# Tuning a helical minibinder against a cyanobacterial 2Fe-2S protein

The target was a 2Fe-2S iron-sulfur cluster-binding protein from Cyanophyceae.

Target sequence: MSVNIKFVLPSGETFLLSGEEGESLLQLKQSYPSELNDLECACEGSLACSTCHVIVDKIHYPMTGEISDEENDMLDLAPKVTATSRLGCQVKLTKQLEGAIFTIPSNNRNTSLSSR

Starting binder, 89 residues: PPSMEELINILKELKEEVLEVKAKGYDADKYISLLDRAIELAKLDEKYYIEPFEVIIQTHMFMKKLGFGTGEIYERFRRFFREFKKRLQ

Predicted starting complex, target first:
Amino acid sequence: MSVNIKFVLPSGETFLLSGEEGESLLQLKQSYPSELNDLECACEGSLACSTCHVIVDKIHYPMTGEISDEENDMLDLAPKVTATSRLGCQVKLTKQLEGAIFTIPSNNRNTSLSSR
Amino acid sequence: PPSMEELINILKELKEEVLEVKAKGYDADKYISLLDRAIELAKLDEKYYIEPFEVIIQTHMFMKKLGFGTGEIYERFRRFFREFKKRLQ
Repeated sequence: MSVNIKFVLPSGETFLLSGEEGESLLQLKQSYPSELNDLECACEGSLACSTCHVIVDKIHYPMTGEISDEENDMLDLAPKVTATSRLGCQVKLTKQLEGAIFTIPSNNRNTSLSSR
Repeated sequence: PPSMEELINILKELKEEVLEVKAKGYDADKYISLLDRAIELAKLDEKYYIEPFEVIIQTHMFMKKLGFGTGEIYERFRRFFREFKKRLQ
């Protein structure tokens, strides 16, 4: 079943996109590469980087599922992490996420903390 | 305070685990290469810590996916990282 979600880019531009239940935000980026160009996903979901970092709206954040220790540790390496940050490759679409808003932080690159 | 010697030891111990997995016939060369680079960076300067930390997380996930336990090494890393983060503030 399809799930409609919104992305807010660093530019402020927004896209309402449709994905299938069970797809990760990484898979969604692969379906909409032009629209989600700012969502890099360099490590292709391996938890080797933080370039799939998204900020989830407060209402839907609890509905994004459990966060592993490893994701939390990788997020701690990410620039501009927030209390509702996730790595998009770890977030799978469900009906509960209908209408969720994901904000892509600026400079979402795999860099050292000294270069943030 | 946490020292880069401890980080280097964590990386080396993790490499030993990956080498054992390779000896069992698993395709682990990517992680051996990543760990060697991470050790080199950790030896150069603590400011290059991000890649070594990422490689530890990545390698742990690889080993876990294969069913091999690196949980004790990873808990040592998490304790080190917790203390290391205090220096970044």

The site centred on a helical stretch of the target where acidic D69, E70, D73 and D76 lay alongside hydrophobic M74 and L77, with loops contributing L47, A48, T111 and L113. The binder met this surface with helices 3 and 4.

Every structure here was computed, and every call on binding came from those models rather than from measurement. Each variant was built on the baseline, the best design up to that point.

## 1. I57→V and K85→E

Binder I57, on helix 3, lay against target D73 and M74, while K85, on helix 4, formed a salt bridge with target D76. When it came to this pair, predicted binding got far worse.

The variant could not be placed reliably on the target. Valine removed a carbon and glutamate would face another acid, so either substitution could have been responsible.

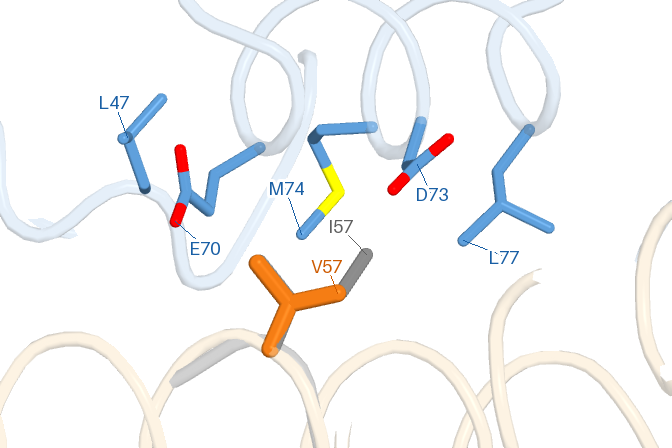
I57→V laid onto the earlier design's pose, with the old side chain gray, the new one orange and target L47, E70, D73, M74 and L77 blue. Dashes in these pictures mark polar contacts in a single prediction; the text follows the consensus of the predictions, so the two can differ.

## 2. E54→I and F77→W

Binder E54, on helix 3, rested on target M74, and binder F77, on helix 4, had no consistent partner. With these substitutions on the binder, modelled binding went up, and both entered the baseline.

I54 now met target T111, and W77 covered target D73, which binder F81 released. Binder E51 also reached target L113. Removing an acid from a partly hydrophobic patch and adding a broader ring both plausibly helped, but neither was tested alone.

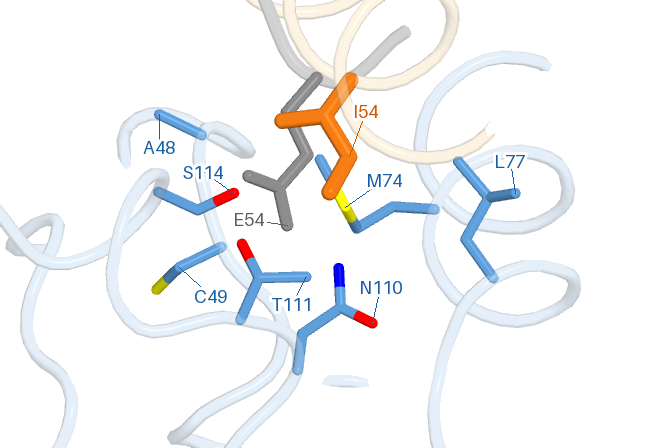
E54→I among target residues including A48, M74, L77 and T111.

## 3. K64→E and R78→I

Binder K64, on helix 3, made a salt bridge to target E70, and R78, on helix 4, bridged target D69 and D73. The computed call was that binding was sharply down.

No convincing arrangement of the complex emerged. Removing two positive charges and adding a negative one probably spoiled the match to the acidic helix.

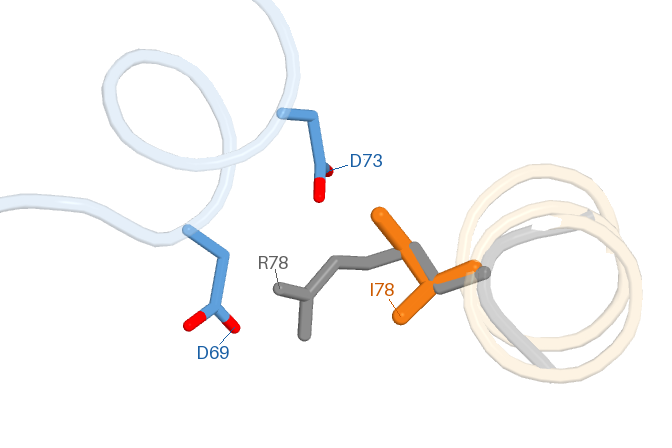
R78→I laid onto the earlier design's pose, beside target D69 and D73.

## 4. M61→A and R78→A

Binder M61, on helix 3, leaned on target L47 and E70, while R78 paired with target D69 and D73. Against the baseline, the double alanine was predicted to be much weaker.

A61 only grazed the methionine's partners, A78 held no lasting contact, and several neighbouring contacts shifted. Methyl groups were presumably too short to span the interface, though the cost could not be divided between them.

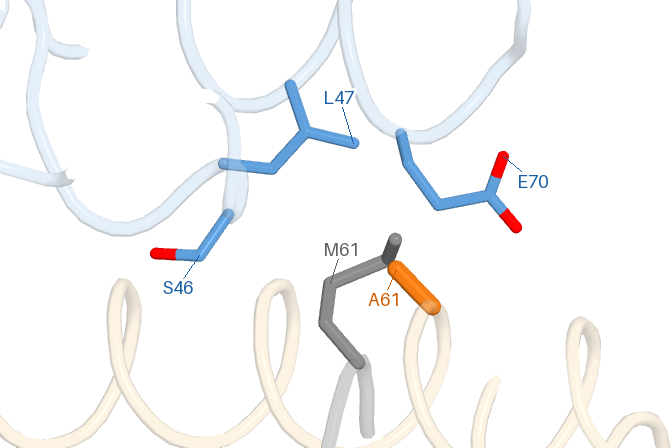
M61→A with target S46, L47 and E70.

## 5. K85→N

Binder K85, near the end of helix 4, formed an ion pair with target D76. With asparagine introduced, predicted affinity fell.

N85 found no regular partner, and binder Q58 lost a hydrogen bond to the backbone of target A48. The likeliest explanation was that a short, neutral amide could replace neither the reach nor the charge of lysine.

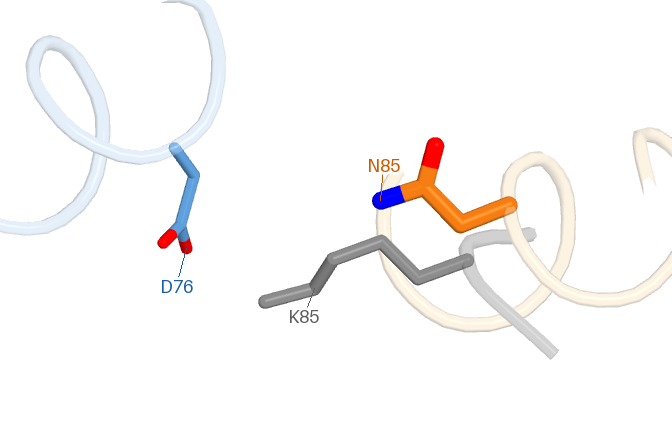
K85→N beside target D76.

## 6. I50→V and R78→M

Binder I50, on helix 3, just brushed target T111, whereas R78 engaged both D69 and D73 on the target. For this combination, modelled binding got much worse.

The binder's position was too uncertain to read contacts. Methionine kept much of arginine's length without its charge, making the missing salt bridges the natural suspect, although the valine could have contributed.

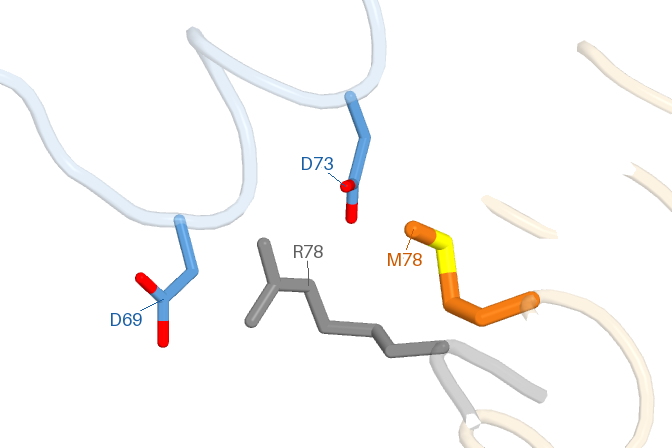
R78→M with target D69 and D73.

## 7. F53→V

The ring of binder F53, on helix 3, sat against target L77. Valine here sent predicted binding far below the baseline.

V53 scarcely reached that leucine. Binder F81 also left target D76, and binder Q58 lost its hydrogen bond to target A48, although binder I54 gained target L113. The large ring seemed to supply hydrophobic contact and help seat its neighbours.

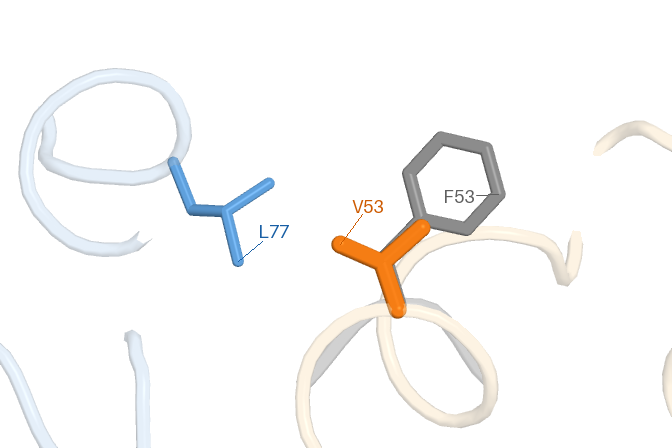
F53→V opposite target L77.

## 8. R37→A and K85→R

Binder R37, on helix 2, made marginal contact with target L113, and K85 paired with target D76. The call from the models was that binding was down.

A37 had no persistent contact, but R85 kept the salt bridge and also lay against target D76. The contacts did not explain the decline, and neither substitution was isolated.

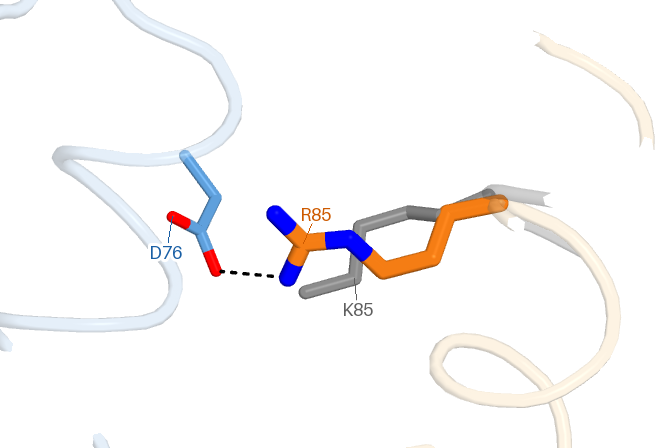
K85→R next to target D76.

## 9. Q58→S

Binder Q58, on helix 3, touched target A48 and hydrogen-bonded to its backbone. Compared with the baseline, the serine variant was predicted to be stronger, and it was carried forward.

S58 stayed against target A48 without the hydrogen bond, and binder I54 now reached that alanine too. A smaller side chain may have let the target loop settle closer, outweighing the lost bond.

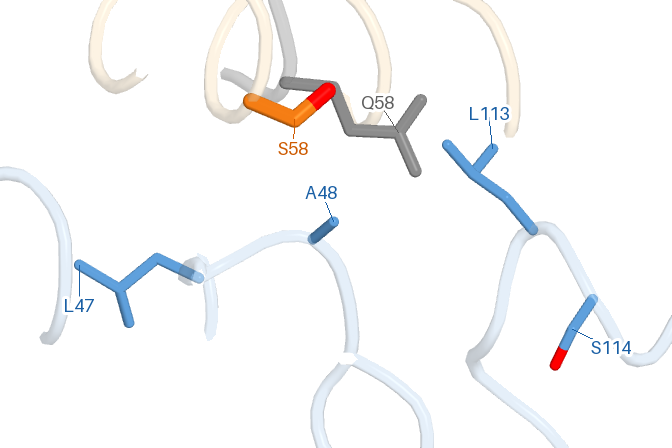
Q58→S with target L47, A48, L113 and S114.

## 10. R78→N

Binder R78 lay along target D69 and D73, forming salt bridges with both. With asparagine in its place, computed affinity fell steeply.

N78 hydrogen-bonded to target D73, but the salt bridges were gone. This variant isolated position 78 and suggested that polarity alone was insufficient: the aspartates appeared to need a long, positively charged partner.

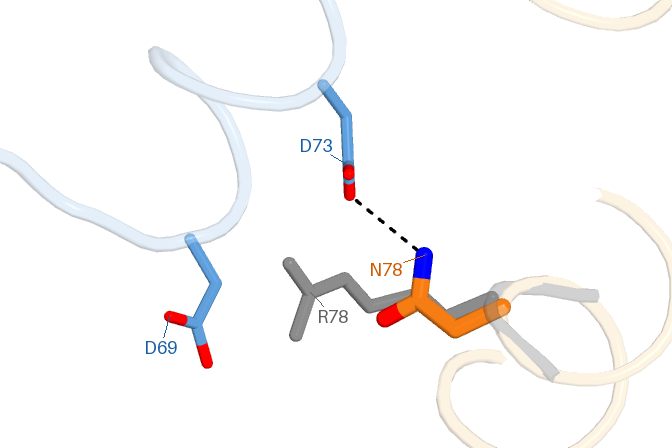
R78→N facing target D69 and D73.

## 11. M61→F

Binder M61 contacted both L47 in the target's loop and E70 in its acidic helix. When it came to phenylalanine here, predicted binding got better, and this became the baseline.

F61 lay against target S46 and L47. Binder I57 picked up target E70, and binder S58 gained a hydrogen bond to the backbone of target S46. The flat, rigid ring probably fitted the loop better than a flexible methionine.

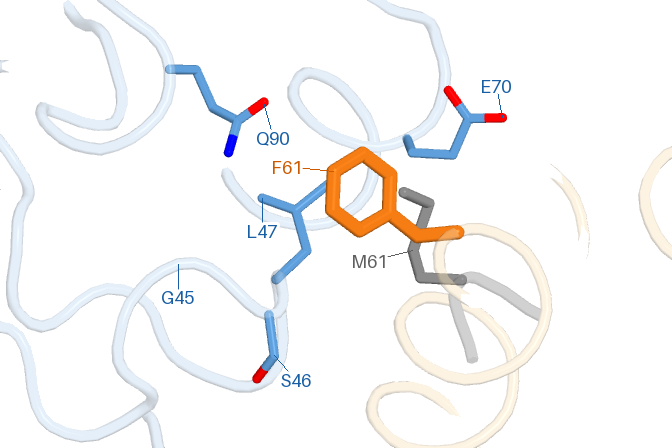
M61→F among target G45, S46, L47, E70 and Q90.

## 12. Y31→F and F61→L

Binder Y31, on helix 2, skimmed target S46, while F61 covered target S46 and L47. These substitutions put modelled binding far below the baseline.

F31 made no dependable contact. L61 touched target L47 and E70 but not S46, and binder S58 lost its backbone hydrogen bond. Leucine may have lacked the breadth to hold the loop, though removing the tyrosine hydroxyl could also have mattered.

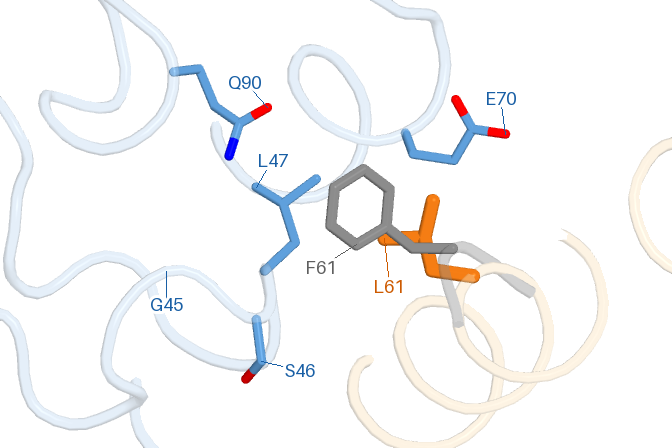
F61→L with target G45, S46, L47, E70 and Q90.

## 13. E51→Q and F53→V

On helix 3, binder E51 rested against target L113 and F53 against target L77. The predicted verdict was that binding was heavily down.

Q51 kept target L113 and added R116, and V53 still reached target L77. However, binder W77 left target D73, and binder F81 shifted from target D76 to D73. Valine was the likelier cause, given its large cost alone in variant 7.

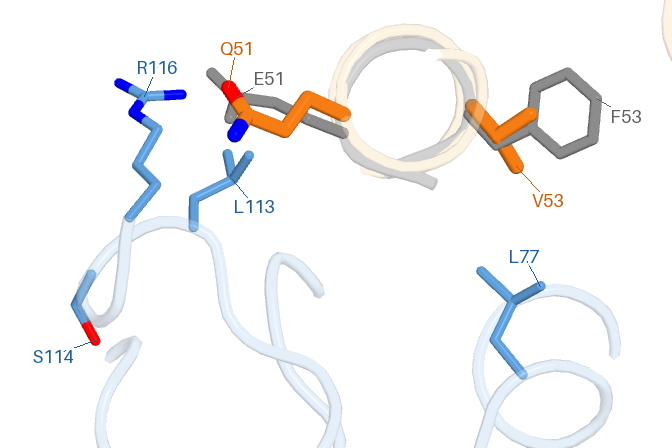
E51→Q and F53→V with target L77, L113, S114 and R116.

## 14. E51→D and H60→Q

Binder E51 touched target L113, and H60, further along helix 3, lay against target E70 and hydrogen-bonded to it. Set against the baseline, this variant was computed to be stronger, and both substitutions were kept.

D51 and Q60 preserved those interactions, while binder F61 gained target Q90. A subtle reseating was possible, but the contacts offered little explanation and did not single out either substitution.

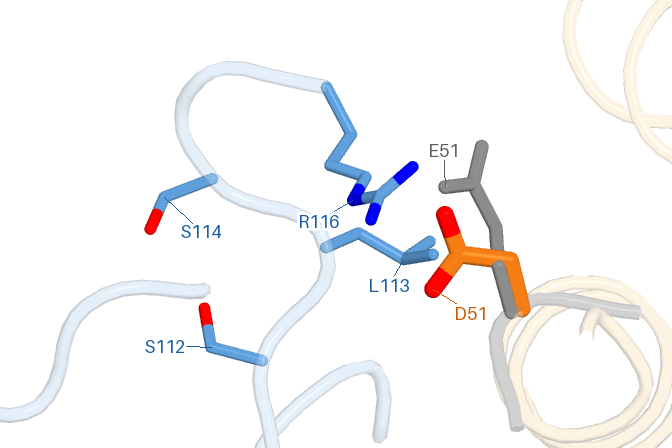
E51→D near target S112, L113, S114 and R116.

## 15. F53→Y and F61→N

Binder F53 bore on target L77, and F61 on target S46, L47 and Q90. With tyrosine and asparagine introduced, expected affinity dropped sharply.

The models gave no trustworthy binding mode. Asparagine removed a broad hydrophobic surface, and tyrosine may have pushed a hydroxyl into nonpolar surroundings; either could have unseated the binder.

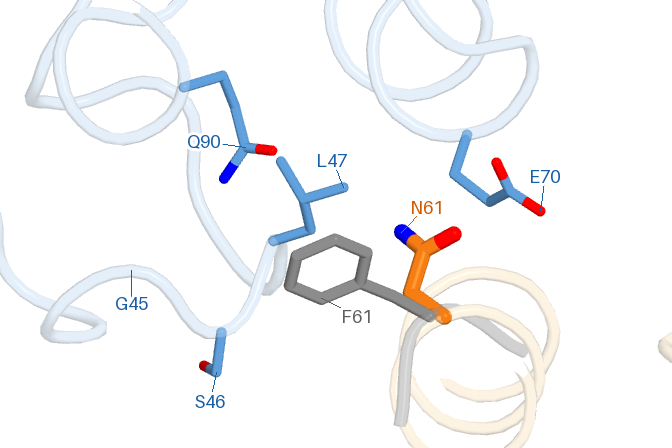
F61→N laid onto the earlier design's pose, with target G45, S46, L47, E70 and Q90.

## 16. K30→R

Binder K30, on helix 2, had only glancing contact with target S46. As for arginine here, predicted binding stayed about where it was, and the baseline kept lysine.

R30 did not engage the target consistently. Exchanging one long cation for another at the rim presumably changed little.

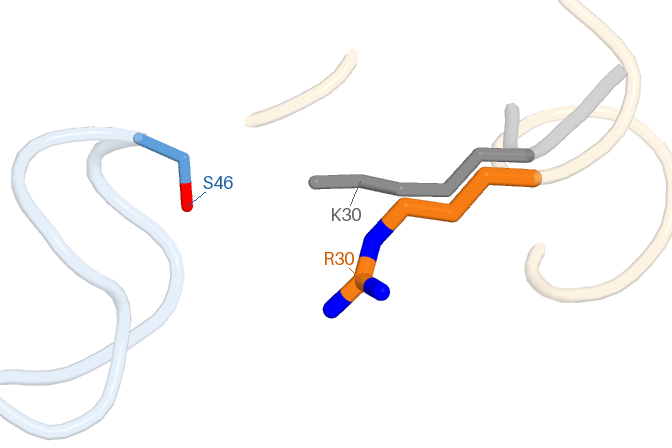
K30→R near target S46.

## 17. Y74→W

Binder Y74, on helix 4, rested on target E70 and hydrogen-bonded to target D73. Tryptophan at this position brought modelled binding down from the baseline.

W74 kept the contact with target E70 but lost the hydrogen bond. Binder W77 switched from lying against target D73 to hydrogen-bonding with it, and binder F61 and F81 gained target E70 and D73, respectively. These adjustments apparently did not make up for the tyrosine's well-placed hydroxyl.

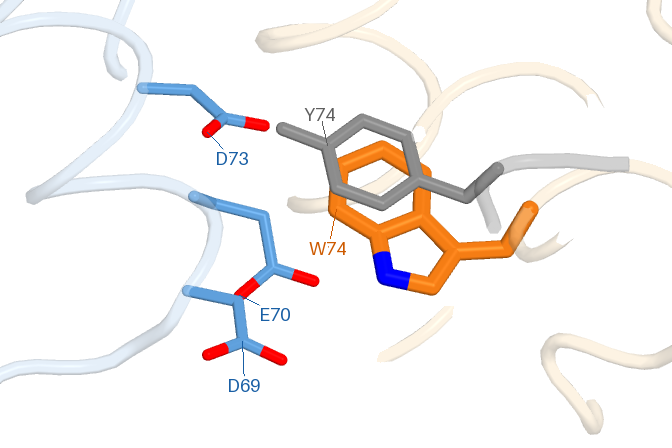
Y74→W with target D69, E70 and D73.

## The final design and what the target wants

Variant 14 was the best overall, carrying E51→D, E54→I, Q58→S, H60→Q, M61→F and F77→W. Its interface was modelled with confidence, and its predicted binding was far better than that of the starting design.

Final sequence: PPSMEELINILKELKEEVLEVKAKGYDADKYISLLDRAIELAKLDEKYYIDPFIVIISTQFFMKKLGFGTGEIYERWRRFFREFKKRLQ

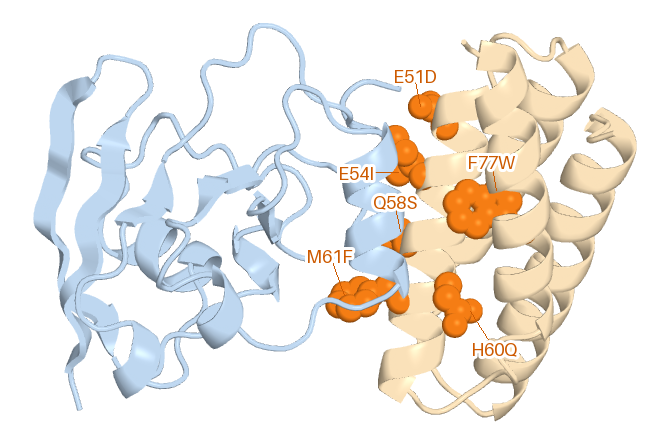
The whole final complex, with the target pale blue, the binder pale orange and side chains that differ from the start as orange spheres.

Along the target's acidic helix, the predictions favored long, positive side chains. The clearest case was binder R78 across target D69 and D73, followed by binder K85 at target D76. Binder K64 at target E70 fitted the pattern but was never changed alone. Binder Y74 and Q60 added hydrogen bonds to these acids, with tyrosine preferred over tryptophan at 74.

For packing, the predictions favored phenylalanine at binder position 53, over target L77, and at 61, over target S46, L47 and Q90, together with a small serine at 58 beside target A48. Binder I54 ended up spanning target A48, M74 and T111 to L113, while binder I57 and W77 lay on the acidic helix and binder D51 met target L113. The evidence for I54, I57, W77, D51 and Q60 came only from paired substitutions.

The predictions argued against neutralizing or reversing the binder's salt-bridging charges and against trading its rings at 53 and 61 for smaller side chains. They did not reward bulk or hydrogen bonds everywhere: a larger ring at binder position 74 fared worse, while a smaller residue at 58 fared better despite giving up a hydrogen bond.